The target is a gamma-butyrobetaine hydroxylase-like N-terminal domain-containing protein from Acinetobacter.

Target sequence: MQVKPSDIQFDTEHNLIHFVWENEKTVTLSHDQLRQSCPCAFCRYNKIKKLPVTLVEHVHVVELNSQGYGAQICFSDGHDKGIFPWIYIKNMS

Starting nanobody, numbered sequentially along the chain: EVQLVESGGGVVQPGRSLRLSCAASGFTFSRRSVHWVRQAPGKGLEWIGNIYLYDRTNYNPSLKSLVTISRDDSTNTLYLQMNSLRAEDTAIYYCARFGPGEVYGPGSIRGLAYWGKGTLVTVSS

Modelled complex:
């Protein structure tokens, strides 16, 4: 169900992250895609209230911490409260 | 069991080239990234670069012009080609791989859990 990728690979030239599962498709996402899709309570509140989104350009992932069912993703703008379930990431492509 | 074994180190004159090898067992390269890291005397660990899907590579920007990483999936061997070697390139060179459930980051060594013993390169006149 929420199977952890076997590897997570940073493509720094194109600012992409590859989430690799054994014998399955690879999901490739940009840092901006991840930031815009952050499922934390604050980001979810803004989306539900349809508040204007301040575009945070050139944000990048500083660190990704595996949390069993998903990943805490830490962004260069200081945003680090989102836990991305692996199934959520897999469905973003 | 995951094992990484570096070889090809030795004493080399400044300006010369050297190719290091890393033989991997217990996993296949085809869908995993593998990294080169070095440690010069009295210094911390320095990430050199990695190779990942479709033989794509990332390099430490300060070393990009001096090194080339490649691999041979049929022999499960990773290579580091180093050119125009200088005295400051004297170091122990390691190959390494991320472990399960670990921290990940671009150019980061923090999540590297499987390491070889290293191979010493000495650049000396």
């Amino acid at each position: 169900m929420q199977v952890k990728p076997s590897d997570i690979q940073f493509d720094t030239e194109h600012n992409l992250i590859h989430f690799v599962w054994e014998n399955e498709k690879t999901v490739t996402l940009s840092h901006d895609q991840l930031r815009q899709s952050c499922p934390c309570a604050f980001c979810r509140y803004n989306k539900i209230k349809k508040l204007p989104v301040t575009l945070v350009e050139h944000v990048h992932v500083v660190e990704l911490n595996s949390q069993g069912y998903g990943a805490q993703i830490c962004f260069s703008d200081g945003h680090d409260k989102g836990i991305f379930p692996w199934i959520y990431i897999k469905n973003m492509s | 069991e995951v094992q990484l074994v570096e070889s090809g180190g030795g004493v080399v004159q400044p300006g010369r080239s050297l190719r290091l090898s890393c033989a991997a067992s217990g996993f296949t390269f085809s869908r995993r990234s593998v990294h080169w890291v070095r440690q010069a005397p009295g210094k911390g660990l320095e990430w050199i670069g990695n190779i990942y899907l479709y033989d794509r590579t990332n390099y430490n920007p300060s070393l990009k012009s001096l090194v080339t990483i490649s691999r041979d999936d049929s022999t499960n061997t990773l290579y580091l080609q180093m050119n125009s070697l200088r005295a400051e390139d004297t170091a122990i060179y390691y190959c390494a791989r991320f472990g399960p459930g670990e921290v990940y980051g671009p150019g980061s060594i923090r999540g590297l859990a499987y390491w070889g013993k290293g191979t010493l390169v000495t650049v000396s006149s």

None of these binders has been made or assayed, so all structures and binding effects are predictions.

The first variant, G107→Y in CDR3, is computed to be about as favorable as the starting design. Glycine has no steady contact here, and the tyrosine only grazes the target's T12, so the ring appears to add little. The starting design remains the template, meaning the best design so far, on which each new swap is made.

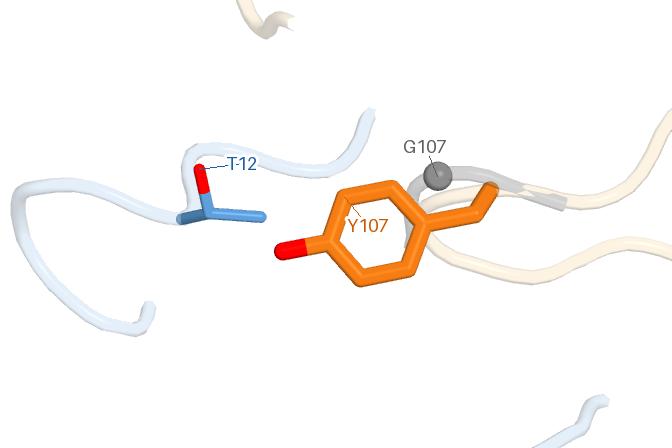
G107→Y near target T12, with the old residue in gray, the new side chain in orange and the target in blue. These views use one predicted model apiece and draw its polar contacts as dashes; a bond that most other predictions lack is treated as absent in the text.

N58→R in CDR2 makes no real difference in silico. The asparagine rests against the target's T12 and hydrogen-bonds to its side chain and to the backbone of F10 and T12. Arginine only brushes those residues, while the binder's R56 gains contact with target H14, which may offset the loss.

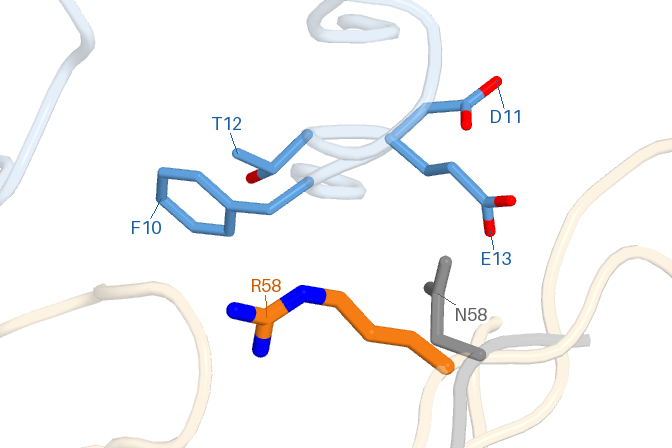
N58→R beside target residues F10 to E13.

The calculation disfavors S33→F in CDR1. Serine hydrogen-bonds to the target's D7 through both backbone and side chain and sits against Q9. With phenylalanine, the binder cannot be placed reliably. A likely reason is that this close, polar spot has no room for a large ring, which also lacks the hydroxyl.

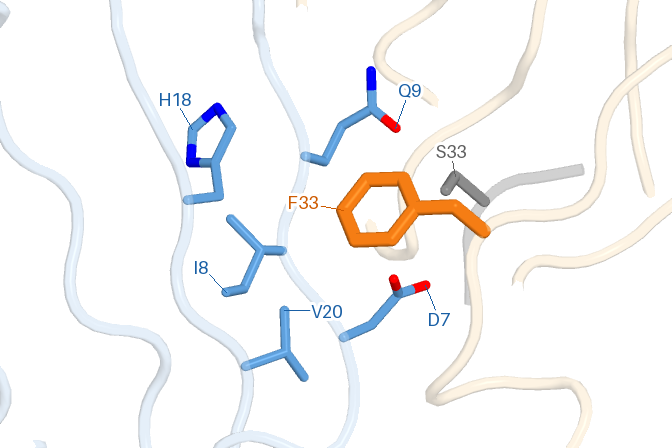
S33→F with target D7, I8, Q9, H18 and V20.

R32→K, also in CDR1, underperforms in silico. Arginine lies along the target's S6, hydrogen-bonds to its backbone and forms a salt bridge with E22, whereas the lysine variant yields no dependable model of the complex. Since the charge is kept, the position may depend on a broad, flat group that can also hydrogen-bond.

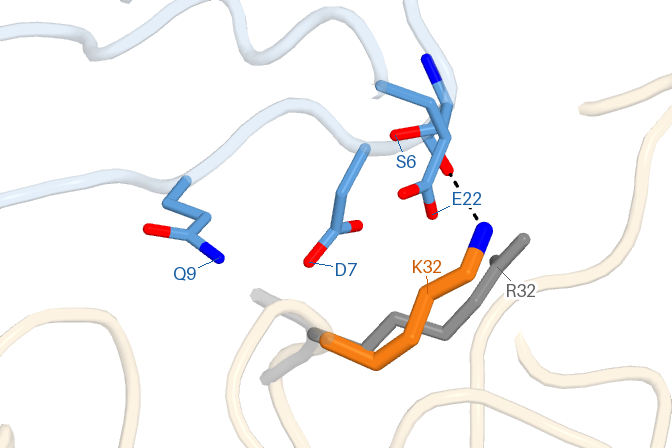
R32→K with target S6, D7, Q9 and E22.

In CDR3, F98→M is computed to be neutral. Phenylalanine only skims the target's D7 and I8, and methionine skims D7 alone. Packing lapses between binder S33 and target Q9, and between binder Y104 and target F10, at no evident cost. Position 98 seems peripheral to the interface.

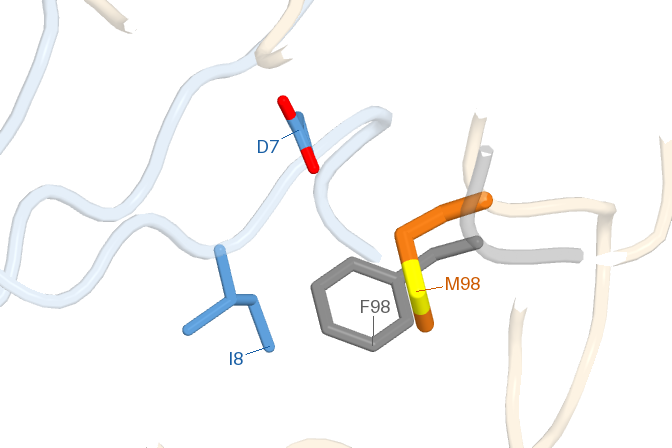
F98→M near target D7 and I8.

The calculation has no preference between the template and R110→K in CDR3. Either side chain forms a salt bridge with the target's E63, which suggests that a positive charge on a long arm is enough here.

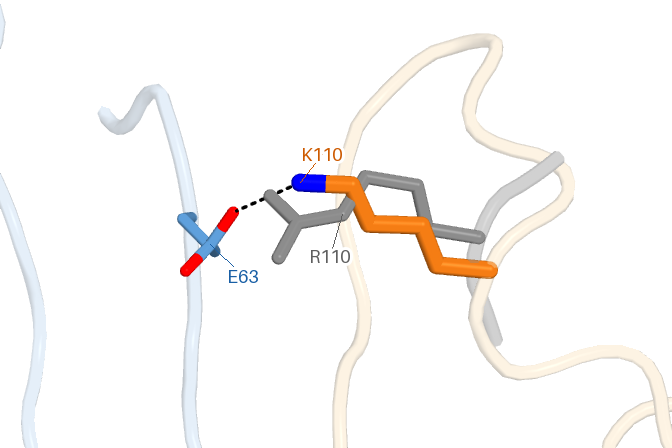
R110→K opposite target E63.

N58→S performs on a par with the template in silico. Serine keeps a hydrogen bond to the target's T12 but gives up those to the backbone, and binder R56 again meets target H14. Taken with the arginine variant, this implies that the asparagine's bonds are dispensable or readily compensated.

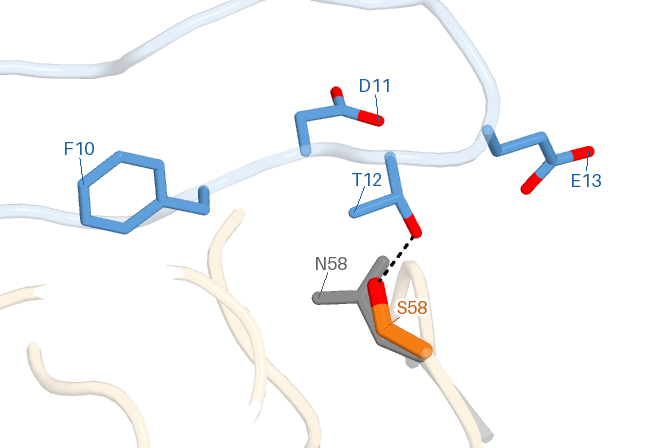
N58→S alongside target F10, D11, T12 and E13.

P100→S in CDR3 is neither favored nor disfavored by the calculation. Proline makes only glancing contact with the target's K4, while serine hydrogen-bonds to it through the backbone. Losing proline's rigidity may cancel whatever the bond adds.

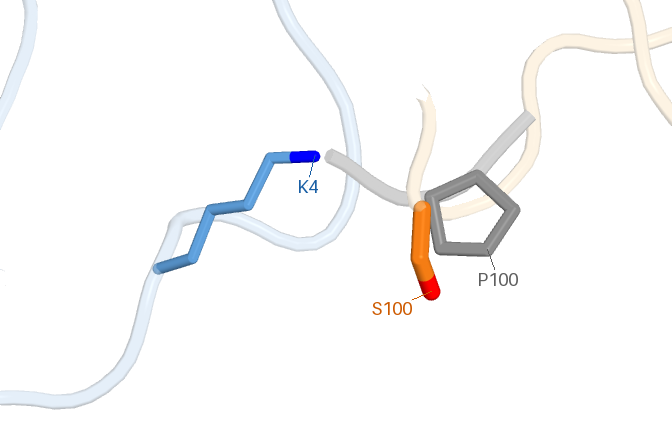
P100→S near target K4.

E102→D, in the same loop, leaves the computed result about where it was. Glutamate hardly reaches the target's L64 and S66. With aspartate, the main chain hydrogen-bonds to that of S66, but binder R31 loses its packing against target V20, and the exchange brings no net gain.

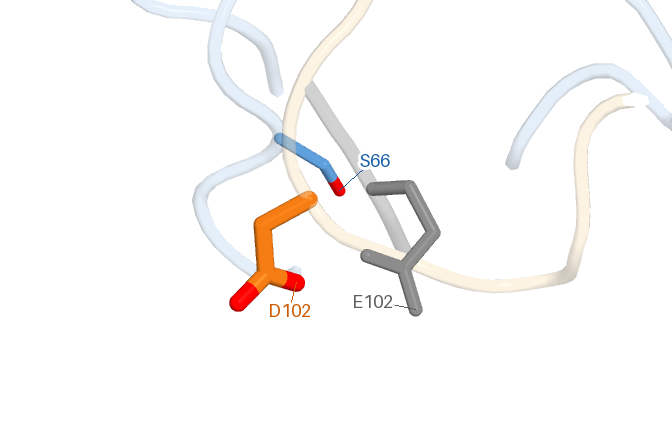
E102→D next to target S66.

L53→F in CDR2 is computed to be unfavorable. Leucine nestles among the target's Q9, H18 and V20, all on strands, and its backbone hydrogen-bonds to Q9. The variant has no trustworthy placement on the target, so it is only an inference that a rigid ring fits this surface less well than a branched aliphatic chain.

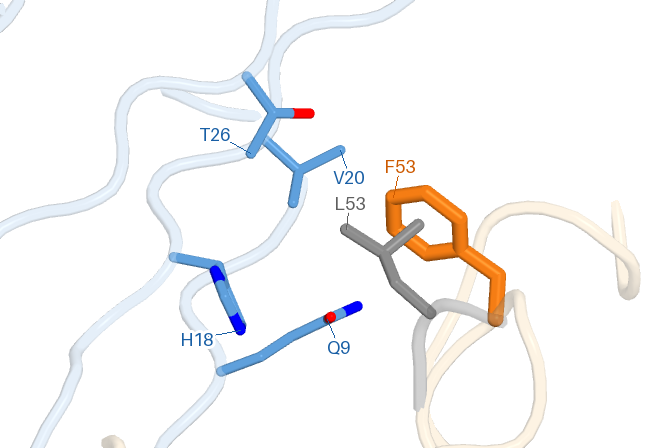
L53→F, with the variant laid onto the template's pose, among target Q9, H18, V20 and T26.

R110→Y is disfavored by the calculation. Tyrosine cannot replace arginine's salt bridge to the target's E63, and the binder's position becomes uncertain. Because lysine is tolerated, the missing charge is a plausible cause, although the ring's shape could contribute.

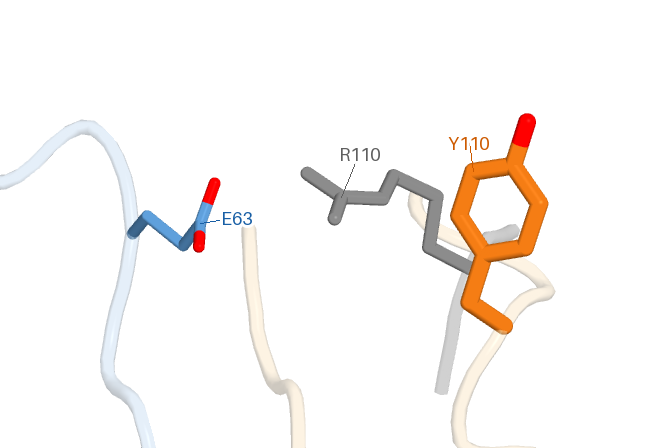
R110→Y with target E63.

The L53→H variant underperforms the template in silico. Leucine's fit against the target's Q9, H18 and V20 gives way to a complex that cannot be modelled with confidence. Histidine is smaller and more polar than phenylalanine, so their shared flat shape may be the difficulty.

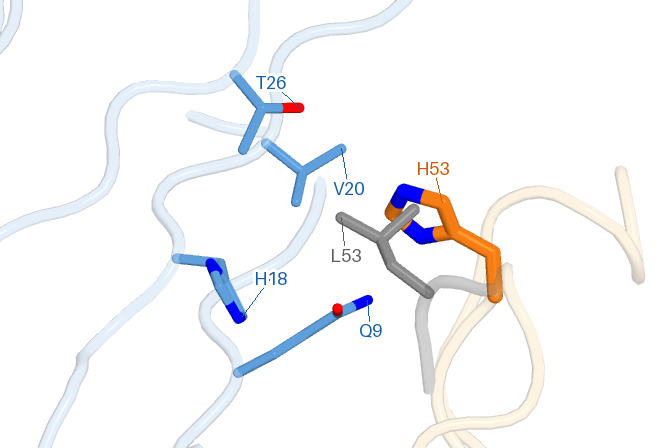
L53→H, superimposed on the template's pose, with target Q9, H18, V20 and T26.

R31→L in CDR1 comes out level with the template in the calculation. Arginine leans on the target's V20 and hydrogen-bonds to T26 and to the backbone of W21 and E24. Leucine retains only the main-chain bond to target Q9, while binder R32 gains contact with target D7. The contacts do not explain why so much can be lost so cheaply.

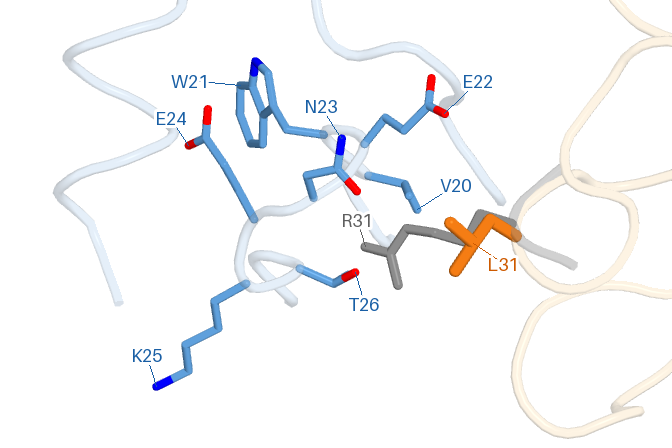
R31→L beside the target stretch from V20 to T26.

V103→T in CDR3 is neutral in silico. Threonine, similar to valine in shape, keeps the contact with the target's E63 and adds a hydrogen bond to N65. That bond may do no more than repay the cost of taking the hydroxyl out of water.

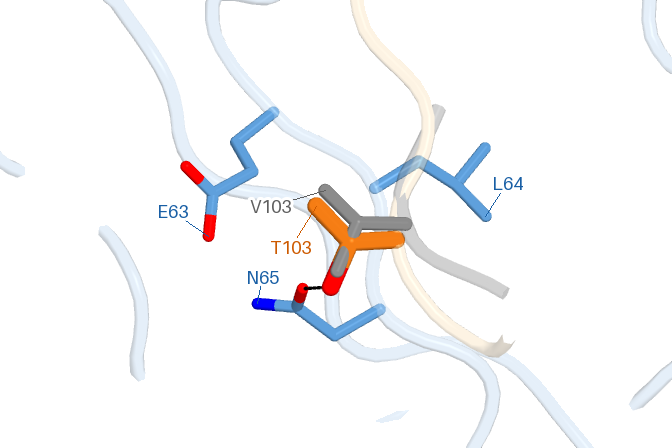
V103→T with target E63, L64 and N65.

L53→R is computed to be about as favorable as the template. The binder shifts, and arginine trades leucine's seat on the target's Q9, H18 and V20 for contact with D7 and a salt bridge to E22. Binder Y52 now engages target F10 and binder R56 bonds to target Q9, while binder R31 loses its hold on target Q9, V20 and W21. Unlike the rings, a flexible charged chain can apparently find other partners. The starting design is still the template.

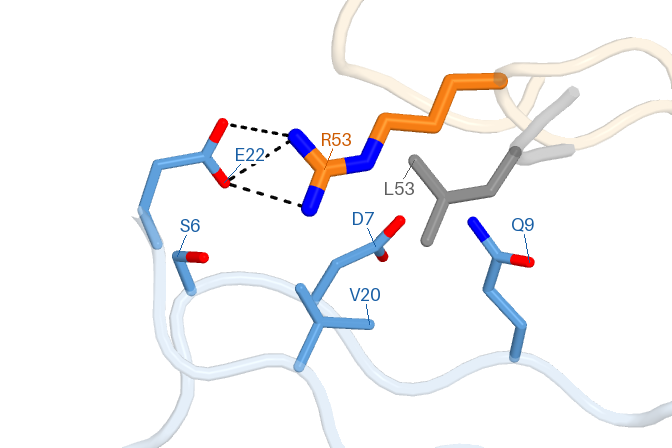
L53→R, with the old binder laid onto the new pose, near target S6, D7, Q9, V20 and E22.

V103→H outperforms the template in silico. Valine sits against the target's E63, whereas histidine reaches I8 and F10. Binder Y52 also gains contact with target F10, and the backbone of binder G101 bonds to target P5 and S66. In return, binder Y104 loses its contacts with target K4 and I8, and binder R31 leaves target V20. The benefit may come from the ring covering hydrophobic surface that valine and threonine miss, or from the resettled loop. This variant becomes the template.

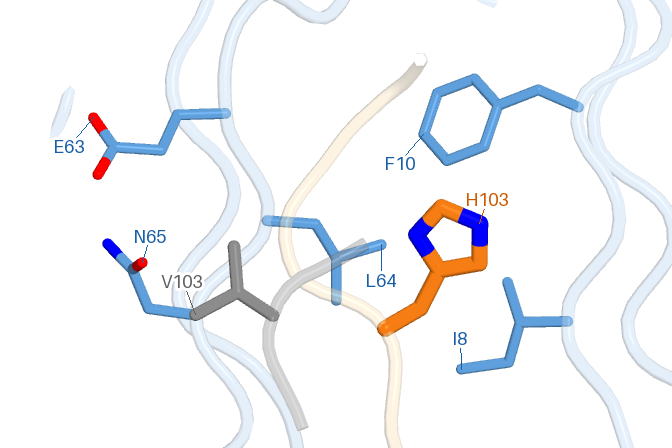
V103→H among target I8, F10, E63, L64 and N65.

Made alongside H103, E102→G is favored by the calculation. Glutamate scarcely meets the target's S66, while glycine pairs with it backbone to backbone. Binder P100 gains a backbone bond to target K4, and binder H103 and L53 settle against target E63 and T26, respectively. Binder G101 loses its new bonds, and binder Y52 its contact with target F10. Aspartate forms the same S66 bond in the earlier template without benefit, so glycine's flexibility or its pairing with H103 may matter more than the bond itself. The template now carries G102 and H103.

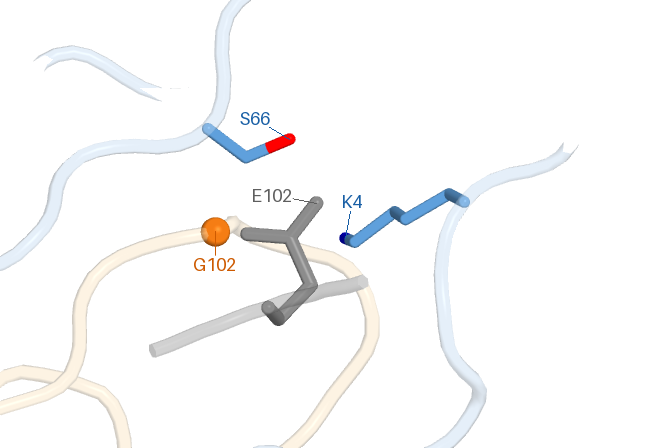
E102→G with target K4 and S66.

Together, R32→Y in CDR1 and Y52→F in CDR2 are computed to be favorable. Y32 lies across the target's S6, D7 and E22, replacing arginine's salt bridge to E22 with a hydrogen bond and dropping the bond to the S6 backbone. F52 keeps tyrosine's packing against target Q9, D11 and H18 without the hydrogen bond to D11. Binder T28 and R56 gain contact with target E22 and H14, respectively. The result is consistent with a flat, hydrogen-bonding group suiting position 32, but neither swap is tried alone, so neither can take the credit. Both join the template.

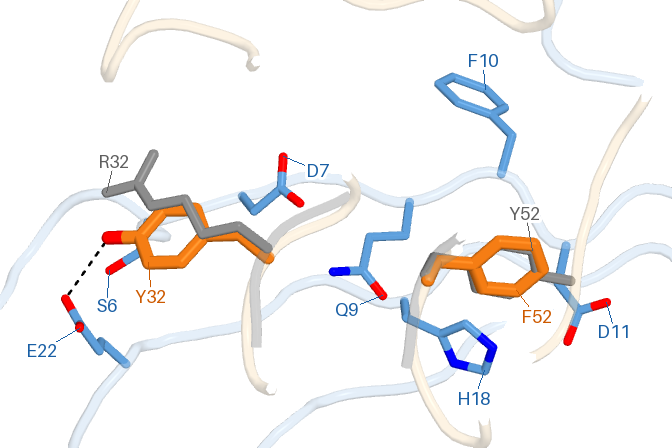
R32→Y and Y52→F with target S6, D7, Q9, F10, D11, H18 and E22.

S33→R underperforms this template by a wide margin in silico. Arginine keeps serine's backbone bond to the target's D7 and its contact with Q9, forms a salt bridge with D7 and bonds to the backbone of I8. However, binder Y32 loses its packing against target S6 and D7, and binder T28 leaves target E22. As with phenylalanine, bulk is the probable problem, here disturbing the neighbors despite attractive local contacts. The swap is not kept.

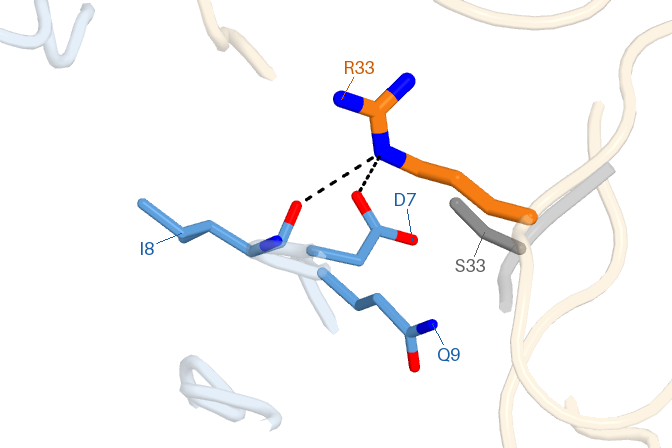
S33→R with target D7, I8 and Q9.

The best design overall carries R32→Y, Y52→F, E102→G and V103→H. The calculation strongly favors it over the starting design, and its interface is predicted with confidence.

Final sequence: EVQLVESGGGVVQPGRSLRLSCAASGFTFSRYSVHWVRQAPGKGLEWIGNIFLYDRTNYNPSLKSLVTISRDDSTNTLYLQMNSLRAEDTAIYYCARFGPGGHYGPGSIRGLAYWGKGTLVTVSS

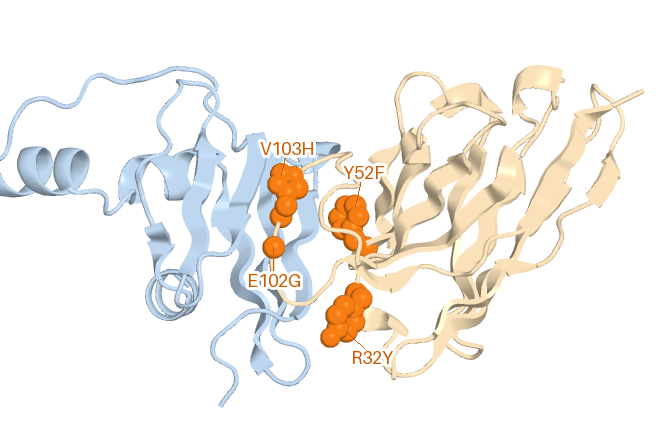
The whole final complex, with the target in pale blue, the binder in pale orange and the side chains that differ from the start as orange spheres.

The predictions favor a binder that follows the target's S6 to D11 strand closely with CDR1 and CDR2. They prefer a small hydrogen-bonding serine at binder position 33, facing target D7, and an aliphatic leucine at 53, over target Q9, H18 and V20, with arginine tolerated there in a shifted pose. Tyrosine at 32 and phenylalanine at 52 are favored as a pair. Binder R31 and N58 are well connected in the model, yet the replacements tried cost little.

In CDR3, the predictions favor glycine at 102 and histidine at 103, with the backbones of binder G102 and Y104 bonded to target S66 and L64, respectively. In the final model, H103 hydrogen-bonds to target E63 and N65, leaving target I8 and F10 to binder Y104 and P106, two positions never varied. The histidine's exact role is therefore less certain than its computed benefit. Binder position 110 is best kept positive, as arginine or lysine, opposite target E63.

The changes predicted to hurt are bulk at binder position 33, aromatic rings at 53, lysine at 32 and tyrosine at 110. An added hydrogen bond or salt bridge alone is a poor guide to what the calculation favors, so each swap is best judged together with what its neighbors gain and lose.